# Shaping a Miniprotein Binder for a Xanthomonas HEAT Repeat Protein

The target is a HEAT repeat domain-containing protein from Xanthomonas, and the sequence here may be just one domain of it.

Target sequence: MSRTLGAMMNRAAVPALSHLCDHQQYFVRWAAMQALGYVAPELLVPRLKVAEEDPHPHIRAAAHKAY

The site is mostly helical. It includes a nonpolar stretch (Ala13, Ala16, Leu17, Leu20), a helix studded with aromatic rings and alanines (Tyr26, Phe27, Trp30, Ala31, Ala35, Tyr38), and a region toward the chain's end (His58, Ala61, Lys65). The binder is a 94-residue miniprotein that meets it mainly through helices 4 and 5.

Starting binder: MSEEILEIISKALEKSTKTPSENIRKILEIIVAIAESGNPENYIPEAISEFKDVKEEEVEILVELSFVIPDPKLRQLLERRIAIGVAYKKILES

Predicted starting complex, target first:
């Protein structure tokens, strides 16, 4: 099995991760936020204000921990 | 060593009110092994494979665990693994 799939962690995923931050399921939004912070943390910062008002308490808690 | 980390996870599972599935146990054992080795883990294909059969309710349990694990290193490893396994799998499916 090729390990070159690890290259998928590059910034090419940023547009898709940004889109998933608005997903209807909270655990997808949560996962996308965490992944975005991993690959492009500077793009996560503006989303933290929105996340603080997310209807799901786990998203709000994740925004506060990041801060 | 590993017994202390497993005890922390066991207490967190009690707070979640869910009985751990085999999928949840496997993922947690992987995170413990990474924490014990001292090596950060960055392999996307492995994380995607580990979450291949993980159900949505199991993902919710793992997210809840990430909020109650007191060890910051273990918590970060779990958060990273969930992020890769869920978000990147969704990207590949779209």
């Amino acid at each position: 099995m090729s390990r070159t799939l690890g290259a998928m962690m590059n910034r090419a995923a940023v547009p898709a991760l940004s889109h998933l931050c608005d997903h209807q399921q909270y655990f997808v939004r949560w996962a996308a936020m965490q992944a975005l912070g991993y690959v492009a943390p500077e793009l996560l910062v503006p989303r933290l204000k929105v996340a603080e008002e997310d209807p799901h308490p786990h998203i709000r808690a994740a925004a506060h921990k990041a801060y | 060593m590993s017994e202390e980390i497993l005890e922390i996870i066991s207490k967190a599972l009690e707070k979640s009110t869910k009985t751990p599935s085999e999928n949840i146990r496997k993922i947690l054992e992987i995170i413990v092994a990474i924490a014990e080795s001292g090596n950060p883990e960055n392999y996307i294909p492995e994380a995607i494979s580990e979450f291949k059969d993980v159900k949505e309710e199991e993902v919710e349990i793992l997210v809840e665990l990430s909020f109650v694990i007191p060890d910051p290193k273990l918590r970060q490893l779990l958060e990273r693994r969930i992020a890769i396994g869920v978000a990147y799998k969704k990207i590949l499916e779209s």

All structures and binding outcomes here are computed, not measured. Each candidate carries one or more replacements in the binder and is compared with the template, the best design so far.

## 1. E60H

Q: Glu60, in binder helix 4, lies against the target's Tyr26 and Phe27. What happens with histidine there?

A: Predicted affinity is lower, and the candidate is dropped. The complex is too uncertain to show what His60 touches. Glutamate's flexible stem may fit along these rings better than a rigid imidazole does.

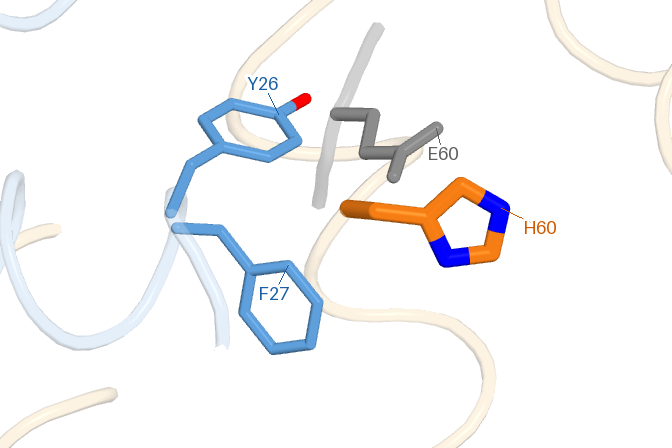
E60H beside the target's Tyr26 and Phe27, with the old side chain gray, the new one orange and target residues blue. Only one of the repeated predictions is pictured each time, with dashes for its possible hydrogen bonds; the text counts only contacts that most of the models share.

## 2. A87M

Q: Ala87, in binder helix 5, rests on the target's Ala31. How does the longer methionine fare?

A: It reduces predicted binding and is not kept. No reliable arrangement of the chains emerges. Alanine facing alanine suggests closely spaced helices, which a long side chain could wedge apart even though it is nonpolar.

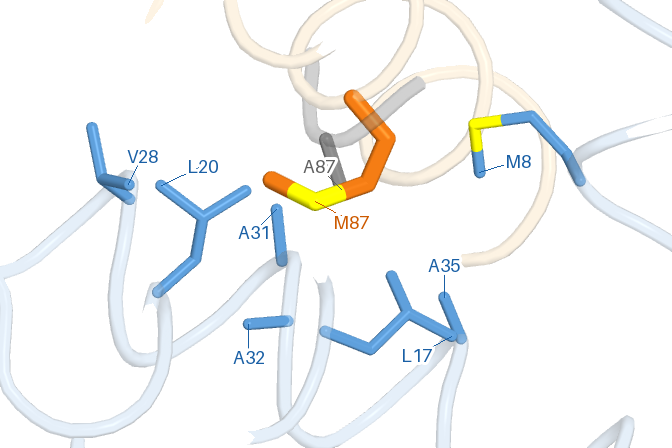
A87M among the target's Met8, Leu17, Leu20, Val28, Ala31, Ala32 and Ala35.

## 3. V63H

Q: Val63, in binder helix 4, sits against the target's Trp30 and His58. What does histidine do in its place?

A: Predicted affinity is far lower, so valine stays. The binder's placement becomes doubtful. Histidine is both larger and more polar, and either property could spoil a snug fit against the target's rings.

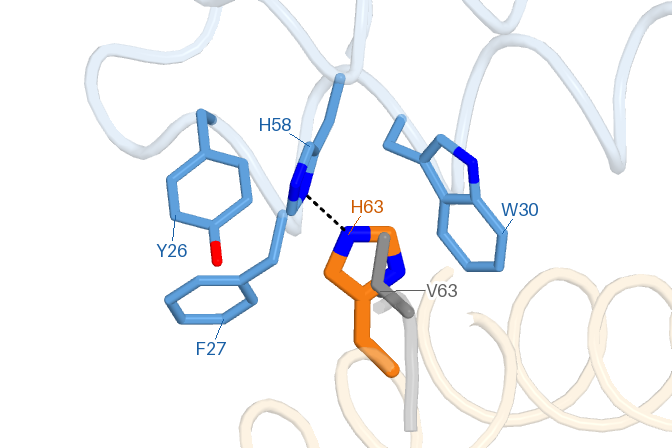
V63H with the target's Tyr26, Phe27, Trp30 and His58.

## 4. V63S

Q: Suppose the same valine, touching the target's Trp30 and His58, becomes a small serine. What follows?

A: Predicted binding is again greatly reduced, and the template stands. There is no dependable model of the contact, but excess bulk cannot be the trouble here. Together, serine and histidine suggest that this position needs a nonpolar side chain of about valine's size.

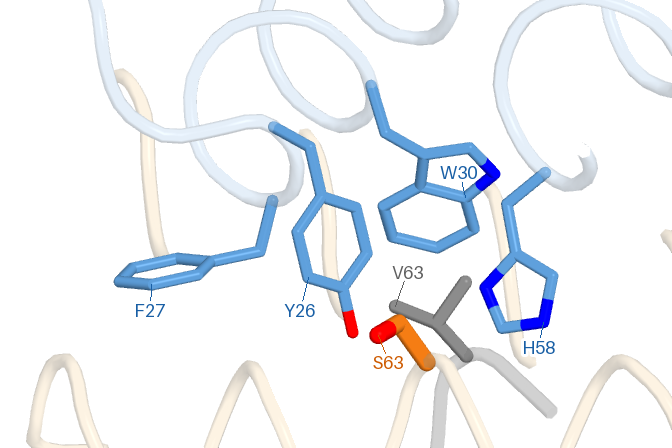
V63S with the target's Tyr26, Phe27, Trp30 and His58.

## 5. N42H

Q: Asn42, in a binder loop, touches the target's Met9. Does a histidine matter here?

A: Predicted binding is essentially unchanged, and the replacement is not adopted. His42 makes no persistent contact with the target, so the touch on Met9 probably contributes little.

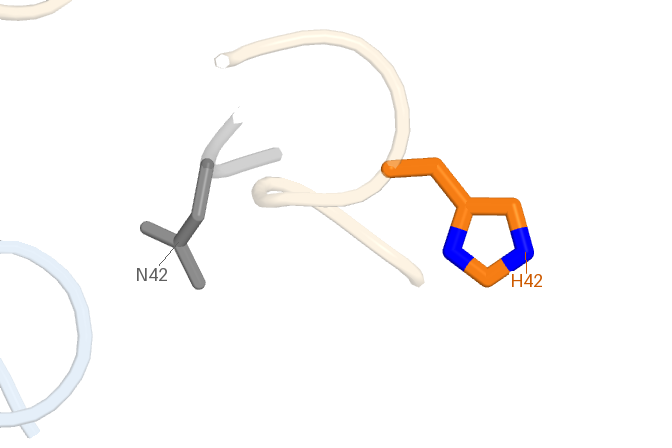
N42H, with the old binder laid onto the new pose and no target residue near enough to be drawn.

## 6. I44V/A87R

Q: Ile44, in binder helix 3, lies on the target's Met8 and Met9, while Ala87 meets the target's Ala31. What comes of shortening the first to valine and making the second arginine?

A: The pair gives a much lower predicted affinity and is discarded. The binding mode is unresolved, and neither replacement is isolated. Arginine is a plausible suspect, since it brings length and charge to a spot where methionine already fares poorly.

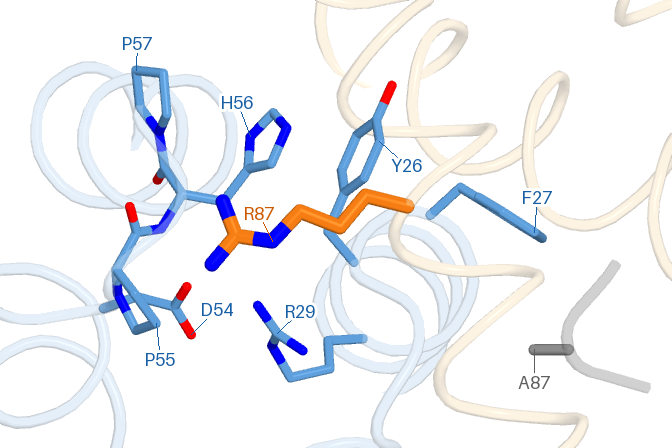
A87R, with the variant laid onto the earlier design's pose and the target's Tyr26, Phe27, Arg29, Asp54, Pro55, His56 and Pro57 drawn.

## 7. K90R

Q: Lys90, in binder helix 5, leans on the target's Leu20 and Val28. How does arginine, with the same charge, compare?

A: Predicted binding is sharply reduced, and lysine remains. The new contacts cannot be read with confidence. Lysine probably offers its hydrocarbon stem to these nonpolar partners, and arginine's broad guanidinium group may not fit the same space.

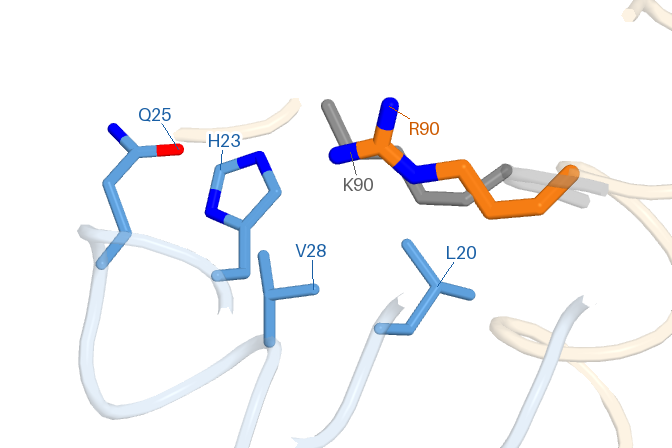
K90R near the target's Leu20, His23, Gln25 and Val28.

## 8. P45V/F67Y

Q: Pro45, in binder helix 3, touches the target's Leu5. Phe67, in helix 4, contacts the target's Trp30, His58 and Ala61. What if they become valine and tyrosine?

A: This candidate has lower predicted affinity and is set aside. It yields no trustworthy complex. One replacement removes a backbone constraint and the other adds a hydroxyl, and this result alone cannot separate their effects.

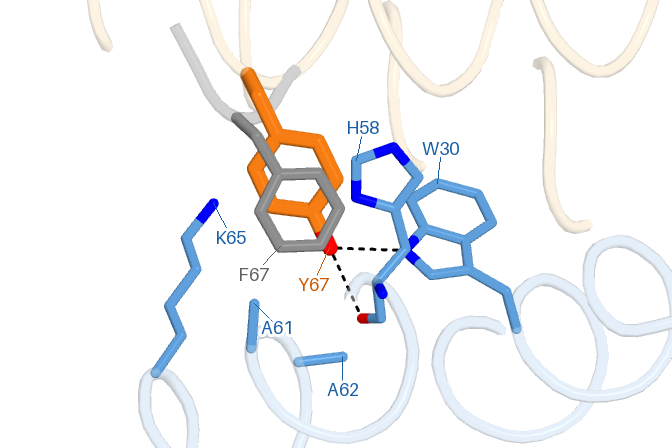
F67Y with the target's Trp30, His58, Ala61, Ala62 and Lys65.

## 9. V63M/E79M

Q: Binder Val63 touches the target's Trp30 and His58. Glu79, in binder helix 5, also lies on Trp30 and forms a salt bridge with the target's Lys65. How do methionines at both positions perform?

A: Predicted binding is reduced, and neither is retained. How the chains meet is uncertain. Methionine may be too long for position 63, and at 79 it offers Lys65 no polar partner. Either or both could account for the loss.

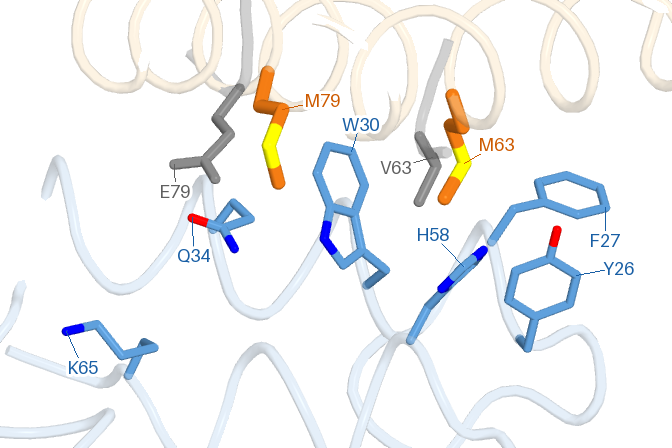
V63M/E79M with the target's Tyr26, Phe27, Trp30, Gln34, His58 and Lys65.

## 10. I82E

Q: Ile82, in binder helix 5, is another neighbor of the target's Trp30. What is the effect of glutamate?

A: Predicted affinity ends up far lower, leaving the template as it is. No convincing docked structure results. A likely cost is the loss of nonpolar cover for the tryptophan, along with the partial burial of a charge.

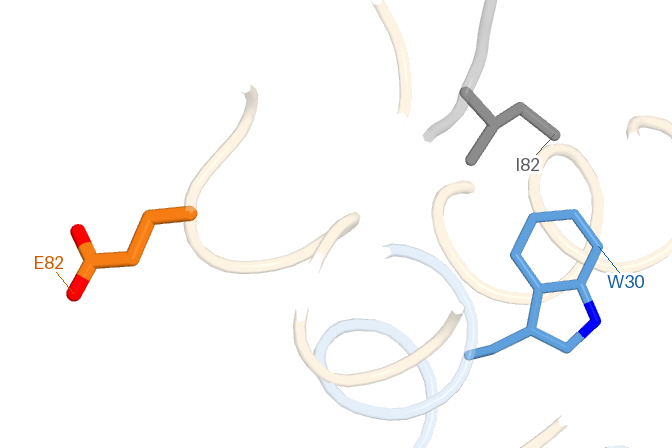
I82E beside the target's Trp30, with the variant laid onto the earlier design's pose.

## 11. F67Y

Q: Binder Phe67 sits against the target's Trp30, His58 and Ala61. What does tyrosine do as the only replacement?

A: Predicted binding is improved, and this candidate becomes the template. The binder's Tyr67 still rests on His58 and Ala61, and it now hydrogen-bonds to Trp30 and to the backbone of His58. The hydroxyl seems to add polar anchoring while the ring keeps its place. Candidate 8 differs from this one only by P45V, which points to that replacement as its liability.

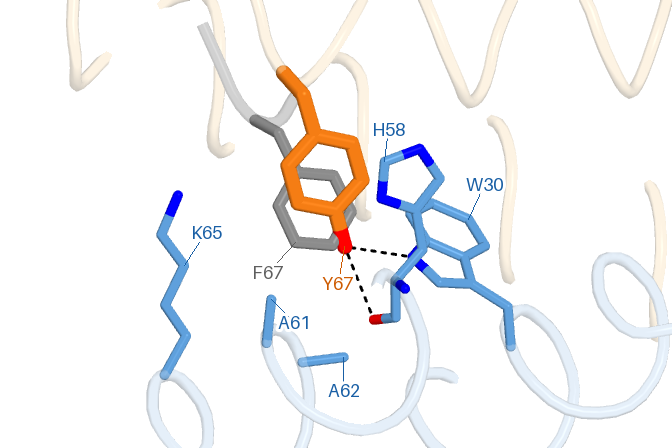
F67Y among the target's Trp30, His58, Ala61, Ala62 and Lys65.

## 12. A83G

Q: Ala83, in binder helix 5, presses on the target's Ala31 and Gln34. What happens when glycine removes its methyl group?

A: Predicted affinity is much higher, and A83G joins F67Y in the template. Gly83 only grazes the target's Trp30, Ala31, Gln34 and Ala35. Elsewhere, binder Arg75 is no longer close to the like charge of the target's Lys65. Glycine usually destabilizes a helix, but here the missing methyl may let the two helices settle together more comfortably.

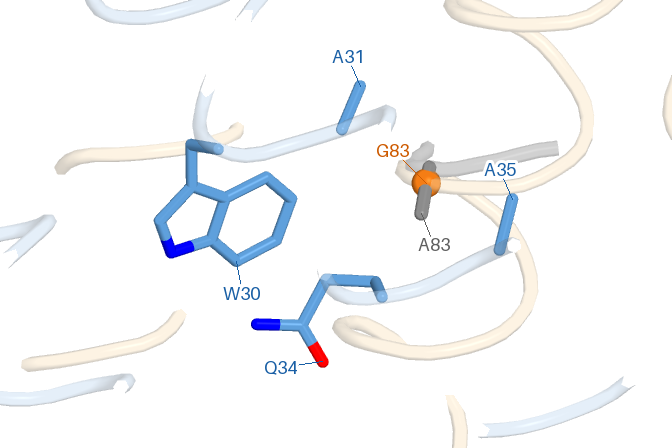
A83G facing the target's Trp30, Ala31, Gln34 and Ala35.

## 13. E56D

Q: Glu56, in binder helix 4, hydrogen-bonds to the target's Gln25 and lies on its Phe27. What does the shorter aspartate change?

A: Predicted affinity is about the same, so the template keeps glutamate. Asp56 makes both contacts, suggesting that either length can reach. Binder Arg75 also returns to the vicinity of the target's Lys65 at no evident cost, so relief of that repulsion is unlikely to be the main reason for the gain with A83G.

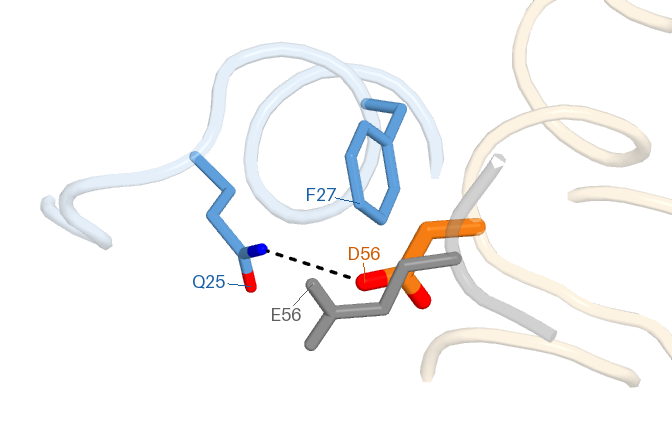
E56D with the target's Gln25 and Phe27.

## 14. Y43F

Q: In the current template, the binder's loop residue Tyr43 touches the target's Tyr38. What if it loses its hydroxyl and becomes phenylalanine?

A: The replacement leaves predicted binding roughly unchanged and is not carried forward. Phe43 has no lasting hold on the target. As with position 42, this loop contact appears dispensable.

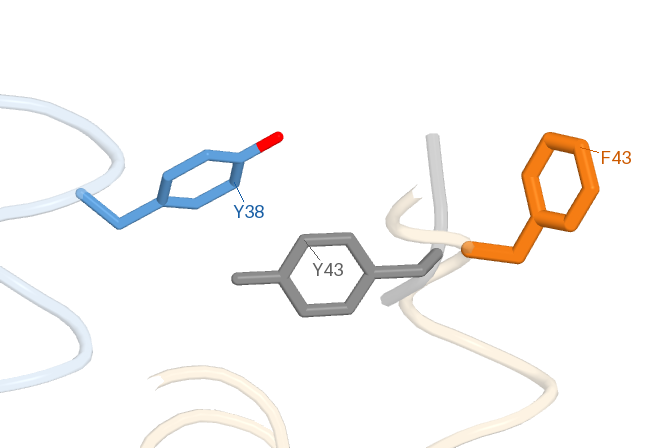
Y43F with the target's Tyr38.

## 15. E79Q/S94Q

Q: Binder Glu79 rests on the target's Trp30 and pairs with the charge of its Lys65. Ser94, at the binder's tail, has no consistent target contact. What does glutamine at both positions do?

A: Predicted affinity is higher, and both replacements enter the template. Gln79 stays on Trp30 and trades the salt bridge for a hydrogen bond to Lys65, while Gln94 just brushes the target's Leu20. A neutral amide may be easier to bury beside tryptophan than a carboxylate, but the gain cannot be assigned to either replacement alone.

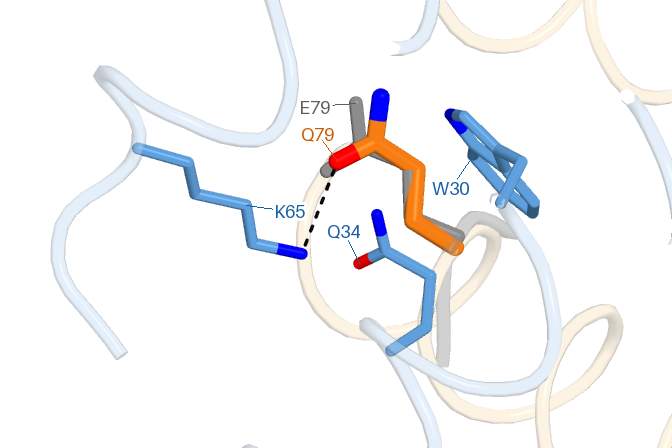
E79Q with the target's Trp30, Gln34 and Lys65.

## 16. V63N/A87L

Q: Binder Val63 contacts the target's Trp30 and His58, and binder Ala87 contacts the target's Ala31. How do asparagine at 63 and leucine at 87 fare together?

A: Predicted binding is greatly reduced, and the candidate is dropped. The model cannot place the binder with any certainty. The pair combines polarity at 63 with bulk at 87, both unfavorable in earlier single replacements, though their shares here are unknown.

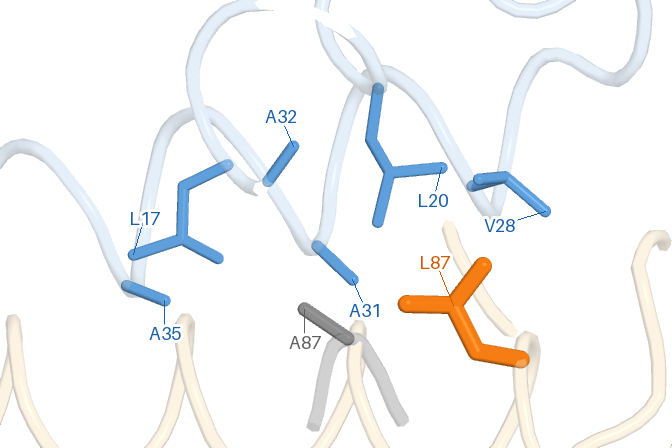
A87L, with the variant laid onto the earlier design's pose, among the target's Leu17, Leu20, Val28, Ala31, Ala32 and Ala35.

## 17. Q79Y

Q: Binder Gln79 lies on the target's Trp30 and hydrogen-bonds to its Lys65. What does a tyrosine ring do here?

A: Predicted affinity is much lower, so glutamine stays. Tyr79 still touches Trp30, but the bond to Lys65 is gone. The binder's Tyr67 also loses contact with the target's Ala61, while binder Glu64 gains a hydrogen bond to the target's His58. The bulky ring probably disturbs the local fit as well as giving up a polar partner, and the new bond does not compensate.

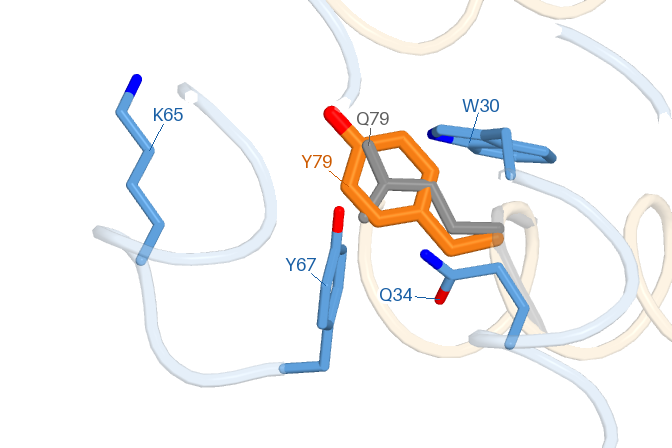
Q79Y with the target's Trp30, Gln34, Lys65 and Tyr67.

## What this target wants

The best design is candidate 15, carrying F67Y/E79Q/A83G/S94Q. Its predicted binding is greatly improved over the start, and its interface is modelled with confidence.

Final binder: MSEEILEIISKALEKSTKTPSENIRKILEIIVAIAESGNPENYIPEAISEFKDVKEEEVEILVELSYVIPDPKLRQLLQRRIGIGVAYKKILEQ

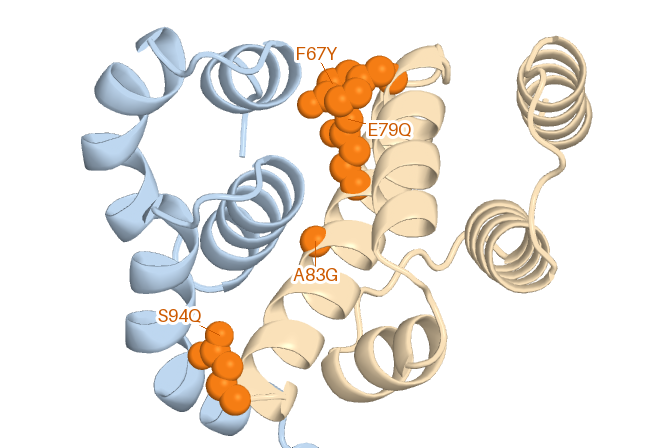
The whole final complex, with the target pale blue, the binder pale orange and the side chains that differ from the start as orange spheres.

The predictions favor a close-fitting collar around the target's Trp30. On the binder, that means compact, nonpolar Val63, hydrophobic Ile82, and a tyrosine at 67 that both packs and hydrogen-bonds. Position 79 appears to suit a slender polar side chain that reaches the target's Lys65, with glutamine favored in combination with Gln94.

Where helix 5 crosses the target's Ala31, the predictions favor very small residues: glycine at 83 and alanine at 87. Farther along, binder Tyr88, Lys90 and Ile91 cover the nonpolar stretch from the target's Ala13 to Leu20, though of these only Lys90 is tested. Near the target's Phe27, glutamate is preferred to histidine at binder position 60, and either acidic residue serves at 56. Binder loop positions 42 and 43 tolerate the replacements tried.

The choices to avoid, by these predictions, are polar residues at binder position 63, a negative charge at 82, bulk at 87, tyrosine at 79, arginine at 90 and probably valine in place of Pro45.